# Designing a minibinder against a bacterial Archease domain-containing protein

Target sequence: MRTLLPARHTFFDHTGDFGVDIRGDDLDEAVAEVPRAFLDLLTGDADCVAEREERALEVEGVDLLDALVALGNELLFWFEVEGFLVARFEPDEVEPGWIAGQAFGEPFDPERHPIARPLKAVTHHAAACEQDSEGVSVRLIFDL

Starting binder sequence: MSELEKFVREFFRRHFQIFVAANKGEGYSAEDLYAYGAKNLPYAKRRLQEHFPEAEALSDEEIERFVRSVFDEYFEEFLRENQ

Co-folded model of the target and the binder:
């Protein structure tokens, strides 16, 4: 059995906002990388969040890209309103317009979780998702 | 308390926690915290409108007044709790 390499993400400057390019071997891996990129941008050190609690996470959109944007905004809602940070997401279902799975993380603790960049939104502007025979690429734009 | 009010309070609780943590070493005044919070009023309003469809029944001015009212009340509460 061959172990696939995990997905990865790279940040870039986008007209004063922050963008992320995600690459994975398949759609599940690319989707799972969205919360890691979100946390990395938000905290500057994603490893600061422990996987102490598990919560179901589900989002809807009109298509896959819209669902990916909704995923980012749900993570922001969880942080701002519920005080919860997601360290890892395991997709159960990834379909056009629907992403569902299990989120693992812990309550925000300002003593343990530095915040590098308060985020305002994940937007559709310049967002993209492409799938081909070699893998999946996702681009999201974070409004700062 | 209403769900809209709870949302605005949690929004500012989170952002005040961020500000306090960022200024722990240098310190800050109550005026600094208030100014920081006030700069976030437009974002609190936008987030409220995004998450609560019932906010569509309110004018922008009504939402702005509501958010500021909750912000002002919570600011005083936060200061008392963090003497």
């Amino acid at each position: 059995m061959r172990t696939l390499l995990p997905a990865r993400h790279t940040f870039f400057d986008h007209t004063g906002d922050f963008g992320v390019d995600i690459r994975g071997d398949d759609l599940d891996e690319a989707v799972a990388e969205v919360p890691r990129a979100f946390l990395d941008l938000l905290t500057g050190d994603a490893d600061c969040v422990a996987e102490r609690e598990e919560r179901a996470l589900e989002v809807e959109g009109v298509d896959l890209l819209d669902a990916l944007v909704a995923l980012g905004n749900e993570l922001l809602f969880w942080f701002e309103v519920e005080g919860f940070l997601v360290a890892r997401f395991e997709p159960d279902e990834v379909e056009p317009g629907w992403i569902a799975g299990q989120a693992f993380g812990e309550p925000f603790d300002p003593e343990r979780h530095p915040i590098a960049r308060p985020l305002k939104a994940v937007t559709h502007h310049a967002a993209a998702c492409e799938q081909d025979s070699e893998g999946v690429s996702v681009r999201l734009i974070f409004d700062l | 308390m209403s769900e809209l009010e709870k949302f605005v309070r949690e929004f500012f609780r989170r952002h005040f926690q961020i500000f306090v943590a960022a200024n722990k070493g240098e310190g800050y005044s109550a005026e600094d915290l208030y100014a920081y919070g006030a700069k976030n009023l437009p974002y609190a309003k936008r987030r409220l409108q995004e998450h609560f469809p019932e906010a569509e029944a309110l004018s922008d001015e009504e939402i702005e007044r509501f958010v500021r009212s909750v912000f002002d009340e919570y600011f005083e509460e936060f200061l008392r709790e963090n003497q």

All structures and binding outcomes here were predicted by a model, and none was measured in an experiment.

## Arg14 to Met

Changing the binder's Arg14 to Met gave a variant that scored far below the starting design. In the first helix, the arginine had hydrogen-bonded to the backbone of target Phe79 and Glu80, and rested against both, along with Gly83 and Phe108. Methionine cannot donate those bonds, which may explain why the model could not place the variant reliably.

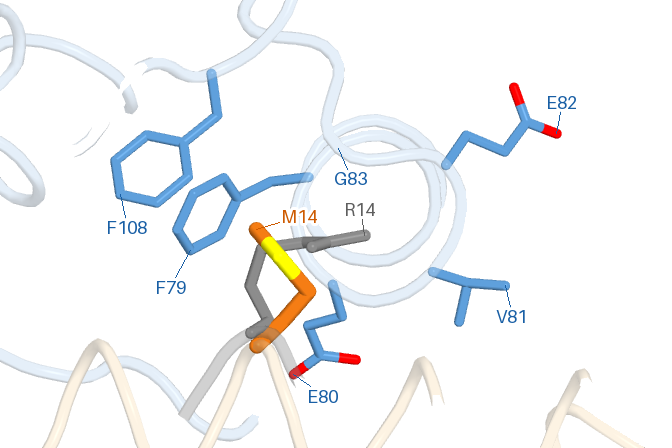
Arg14 to Met near target Phe79, Glu80 and Phe108, with the old side chain gray, the new one orange and the target's residues blue. Dashes in these pictures mark polar contacts in a single prediction; the text counts only contacts that most of the models share.

## Ile18 to Leu

With Ile18 changed to Leu, the binder was far less likely to bind, by the model. The isoleucine, one turn along from Arg14, had sat against target Phe79 and Ile115, and no dependable complex emerged without it. Leucine is similarly hydrophobic but branches farther from the backbone, so shape was probably the difficulty.

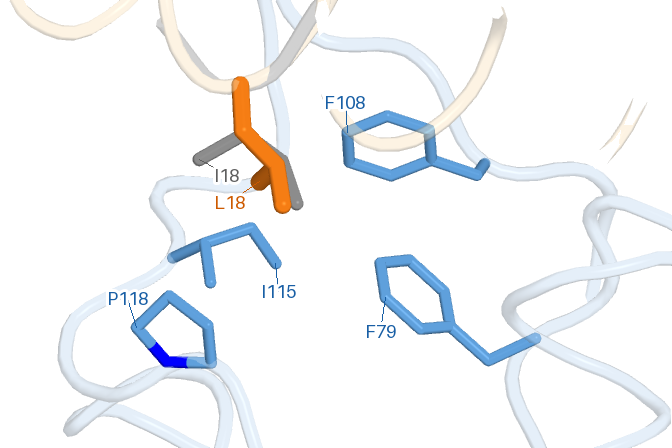
Ile18 to Leu, laid onto the earlier design's pose, near target Phe79 and Ile115.

## Asn40 to Phe

Asn40 to Phe, in the binder's second helix, scored above the starting design. The asparagine had made no lasting contact, whereas the ring lay against target Lys120, whose long hydrocarbon stem can suit an aromatic partner. Among other shifts, binder Tyr43 moved its hydrogen bond from target Lys120 to Asp143. This variant became the working design.

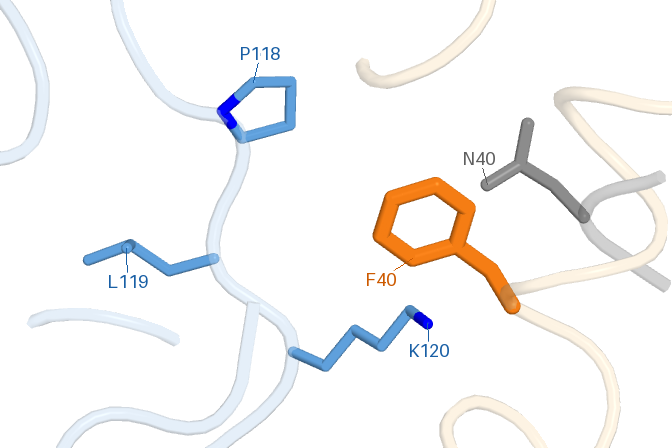
Asn40 to Phe beside target Pro118, Leu119 and Lys120.

## Arg14 to Met, Ile18 to Val and Phe40 to Trp

Together, Arg14 to Met, Ile18 to Val and Phe40 to Trp were superior by the score, and all three were carried forward. The larger ring of Trp40 covered target Pro118 and Leu119 as well as Lys120. Met14 gave up the backbone hydrogen bonds but stayed against target Phe79, Glu80 and Phe108, while Val18 kept target Ile115 and let go of Phe79. Binder Tyr43 lost its bond to target Asp143.

No single edit could be credited. Still, the methionine that had fared so poorly alone was tolerated here, perhaps because broader packing elsewhere compensated.

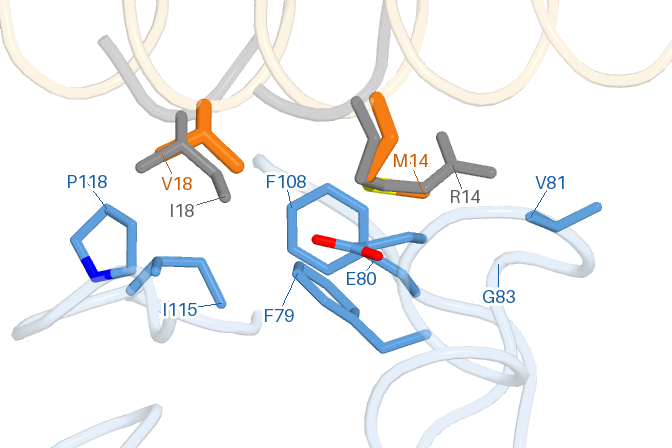
Arg14 to Met and Ile18 to Val near target Phe79, Glu80, Phe108 and Ile115.

## Arg47 to Ser

Arg47 to Ser scored far below the working design. From the binder's second helix, the arginine had tied two parts of the target together, forming a salt bridge with Glu80 and a hydrogen bond to the Lys120 backbone. Serine, short and uncharged, presumably could do neither, and the model found no convincing pose.

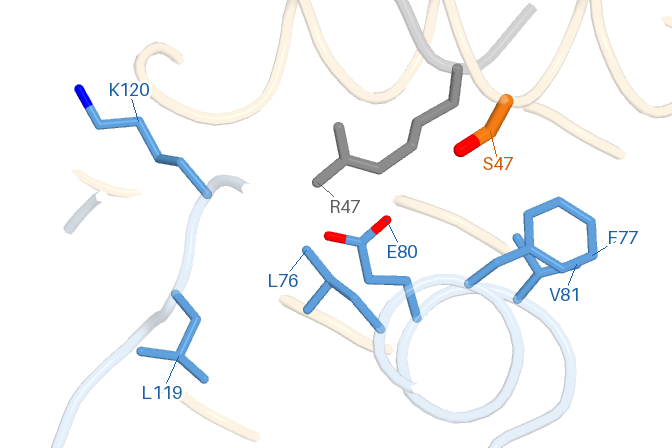
Arg47 to Ser near target Glu80 and Lys120.

## Ala21 to Glu, Tyr43 to Glu and Arg47 to Ala

The variant combining Ala21 to Glu, Tyr43 to Glu and Arg47 to Ala was far inferior by the score, and its placement was uncertain. Ala21 had only grazed target Pro110, and Tyr43 had leaned on target Lys120. Losing Arg47's two polar links might have been enough, although the added negative charges could also have suited this acidic target poorly.

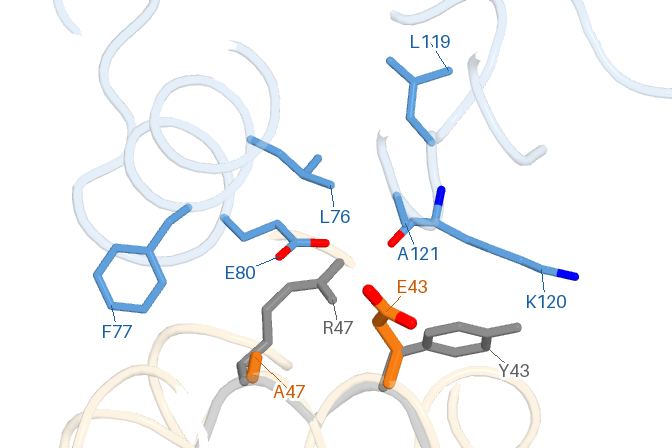
Arg47 to Ala and Tyr43 to Glu, laid onto the earlier design's pose, near target Glu80 and Lys120.

## His51 to Arg

Replacing His51 with Arg made binding more likely, by the model. The histidine, one turn beyond Arg47, had simply rested on target Phe77. Arginine kept that contact and added a salt bridge to target Glu74 and a hydrogen bond to the Asn73 backbone. Its reach and charge plausibly accounted for the gain, and the edit joined the working design.

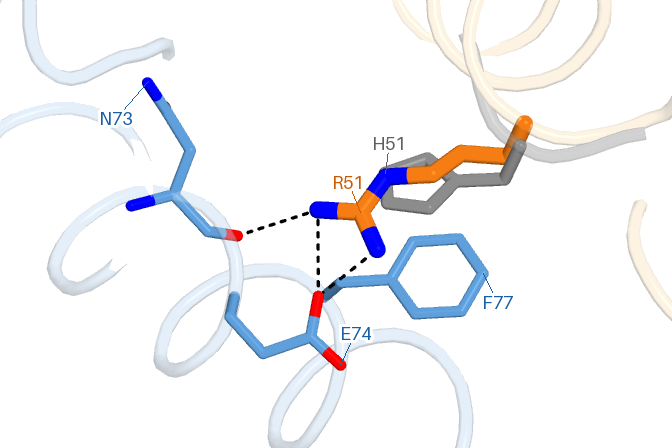
His51 to Arg beside target Asn73, Glu74 and Phe77.

## Ala22 to Leu

Ala22 to Leu scored about level with the working design. The alanine had had no regular partner, while leucine reached target Ile115. Binder Ala21 also met Ile115, and binder Val18 picked up target Pro118. These extra contacts brought no evident benefit, and the edit was not kept.

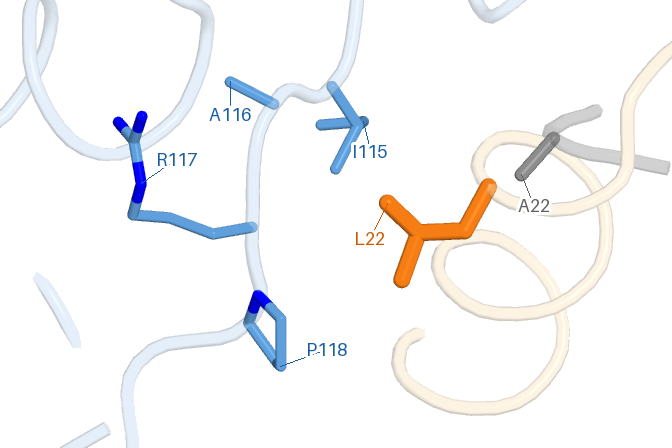
Ala22 to Leu near target Ile115 and Pro118.

## Arg47 to Tyr

Arg47 to Tyr was inferior by the score. The tyrosine lay against target Phe77 and Glu80 and hydrogen-bonded to the latter, but the salt bridge and the link to the Lys120 backbone were gone. Binder Phe7 and Phe52 also left target Phe77, and binder Arg51 lost its bond to target Asn73. A neutral ring seemed only a partial substitute for a flexible cation.

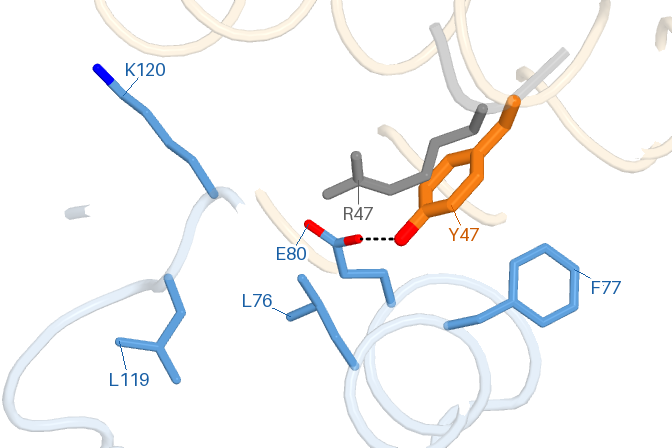
Arg47 to Tyr near target Phe77, Glu80 and Lys120.

## Tyr36 to Phe, Arg47 to Met and Arg51 to Lys

With Tyr36 to Phe, Arg47 to Met and Arg51 to Lys, the score fell far below the working design's. The model could not settle on a complex. Tyr36 had just brushed target Pro118, whereas the arginines had held target Glu80 and Glu74. Methionine offered length without charge at position 47, a likely cost, though the three effects could not be separated.

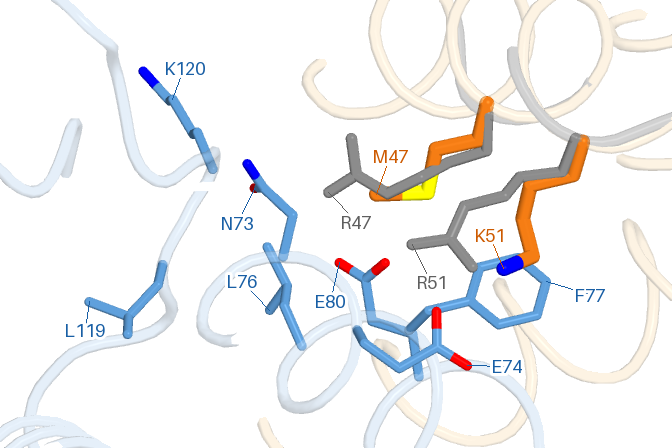
Arg47 to Met and Arg51 to Lys, laid onto the earlier design's pose, near target Glu74, Glu80 and Lys120.

## Phe11 to Tyr, Ala21 to Ile and Arg47 to Lys

Phe11 to Tyr, Ala21 to Ile and Arg47 to Lys left the binder far less likely to bind, by the model. Phe11 had lain against target Glu80, Arg47's salt-bridge partner, and Ala21 had skimmed target Pro110. The edits preserved a ring at 11 and a charge at 47 while adding bulk at 21. With no trustworthy pose, the contacts could not identify the cause.

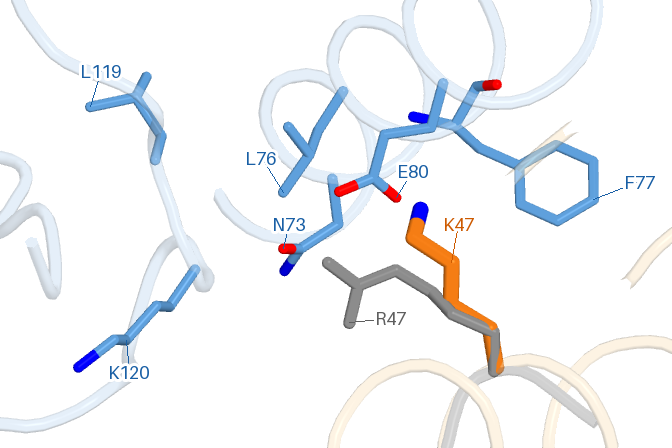
Arg47 to Lys, laid onto the earlier design's pose, near target Glu80 and Lys120.

## Glu10 to Lys, Phe11 to Tyr and Arg47 to Lys

The set of Glu10 to Lys, Phe11 to Tyr and Arg47 to Lys scored above the working design and replaced it. Lys10 still touched target Val81, Tyr11 still lay against target Glu80, and Lys47 reproduced both of arginine's polar links. Binder Phe52 lost target Phe77, so the contacts did not explain the gain.

Two of these edits were shared with the previous variant. The difference suggested that Ile21 had been harmful, that the charge reversal at 10 helped near the target's acidic residues, or both.

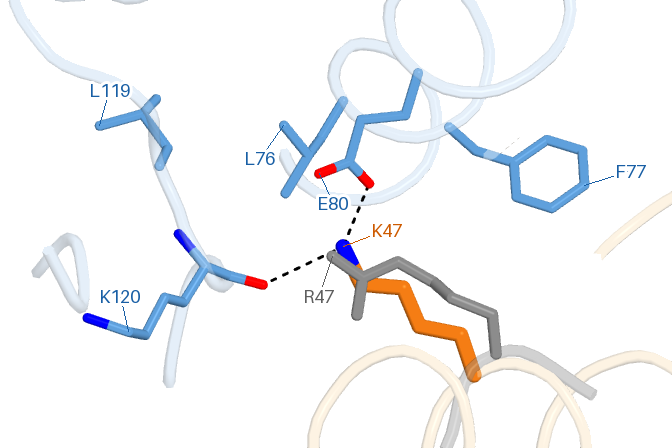
Arg47 to Lys beside target Glu80 and Lys120.

## Ala22 to Leu in the new background

Made in the updated working design, Ala22 to Leu was inferior by the score. Leucine again reached target Ile115 where alanine had not, binder Ala21 joined it, and binder Val18 gained target Phe79. Nothing in these contacts accounted for the decline of an edit that had earlier been neutral.

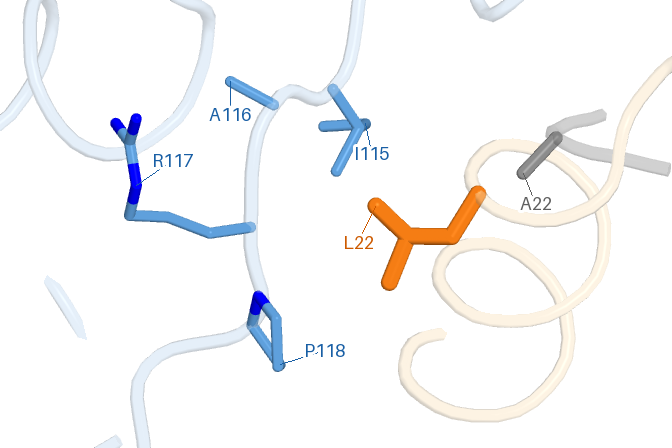
Ala22 to Leu near target Ile115 and Pro118.

## Leu4 to Pro, His15 to Gln and Ala21 to Leu

Combining Leu4 to Pro, His15 to Gln and Ala21 to Leu gave a score far below the working design's. Position 4 had no steady target contact before or after, but proline may have disturbed the first helix. Gln15 retained histidine's hydrogen bond to target Glu80 without its packing, and Leu21 only brushed target Phe108, Pro110, His113 and Ile115. Binder Arg51 also lost its bond to target Asn73.

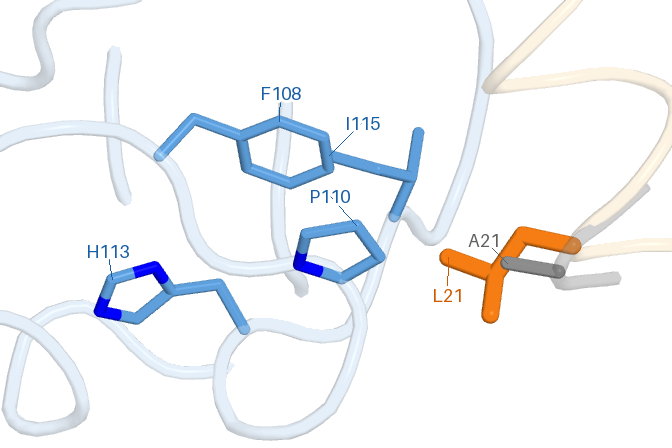
Ala21 to Leu near target Phe108, Pro110, His113 and Ile115.

## Ala21 to Leu

On its own, Ala21 to Leu made the binder less likely to bind, by the model. Alanine's glancing touch on target Pro110 became full packing, so lost contact was not the explanation. Every variant with a larger residue here had scored lower, suggesting that this target loop preferred a small neighbor.

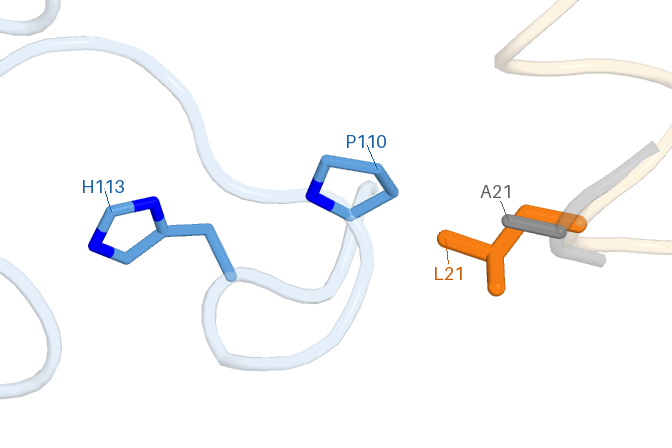
Ala21 to Leu beside target Pro110 and His113.

## Tyr11 to Glu, Val18 to Ile and Tyr36 to Phe

Tyr11 to Glu, Val18 to Ile and Tyr36 to Phe were together far inferior by the score, with no reliable pose. Tyr11 had rested on target Glu80, so a glutamate there may have been repelled. Val18 had contacted target Ile115 and Tyr36 had grazed target Pro118, and either of those edits could also have contributed.

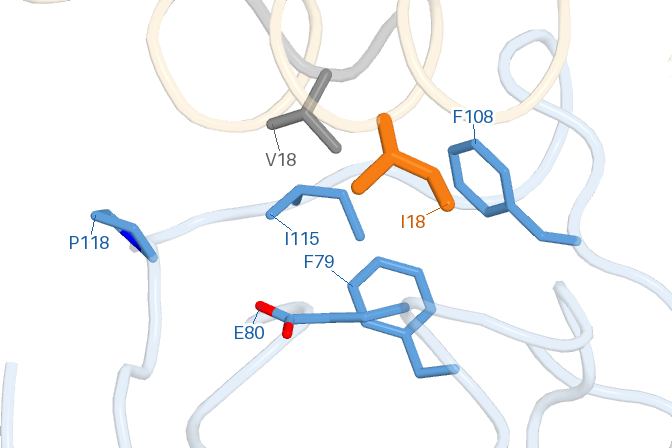
Val18 to Ile, laid onto the earlier design's pose, near target Phe79, Phe108 and Ile115.

## Tyr36 to Phe

Tyr36 to Phe alone scored below the working design. Without the hydroxyl, the residue lost its faint contact with target Pro118, while binder Val18 gained target Phe108. Such small shifts did not clearly explain the drop, and Tyr36 stayed.

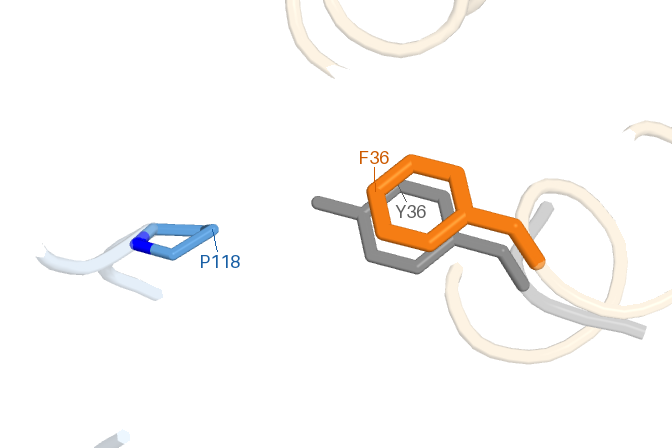
Tyr36 to Phe near target Pro118.

## The final design and what the target wants

The best design overall carried Lys10, Tyr11, Met14, Val18, Trp40, Lys47 and Arg51. It scored far above the start, and its interface was predicted with confidence.

Final binder sequence: MSELEKFVRKYFRMHFQVFVAANKGEGYSAEDLYAYGAKWLPYAKRKLQERFPEAEALSDEEIERFVRSVFDEYFEEFLRENQ

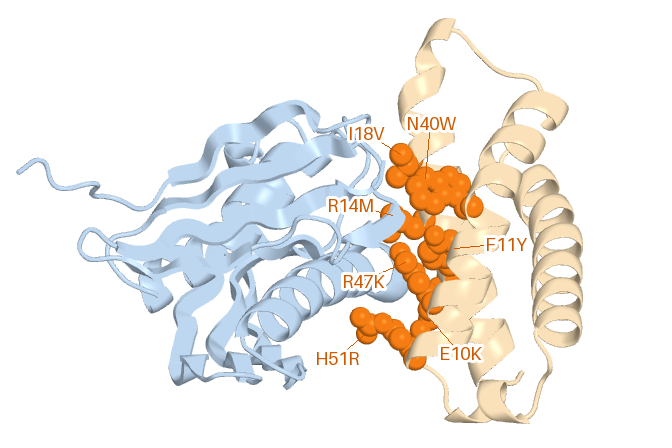
The whole final complex, with the target pale blue, the binder pale orange and the side chains that differ from the start as orange spheres.

The predictions favored long, positive side chains facing the target's glutamates: Lys or Arg at binder position 47, linking Glu80 to the Lys120 backbone, and Arg at 51, spanning Asn73, Glu74 and Phe77. They also favored an aromatic residue at 40, where Trp covered target Pro118 to Lys120, with binder Tyr43 alongside.

In the first helix, the best design placed Phe7 and Lys10 against target Val81, and Tyr11 and His15 against target Glu80, while Lys24 paired with target Glu111. Met14 and Val18 covered the hydrophobic patch of target Phe79, Phe108 and Ile115, though Met14 was tolerated only alongside other edits.

The predictions argued against an uncharged residue at 47, Leu at 18, extra bulk at 21 or 22, removing the Tyr36 hydroxyl and, more tentatively, an acidic residue facing target Glu80. Added contact alone did not ensure better predicted binding, and an edit's value could change with the sequence around it.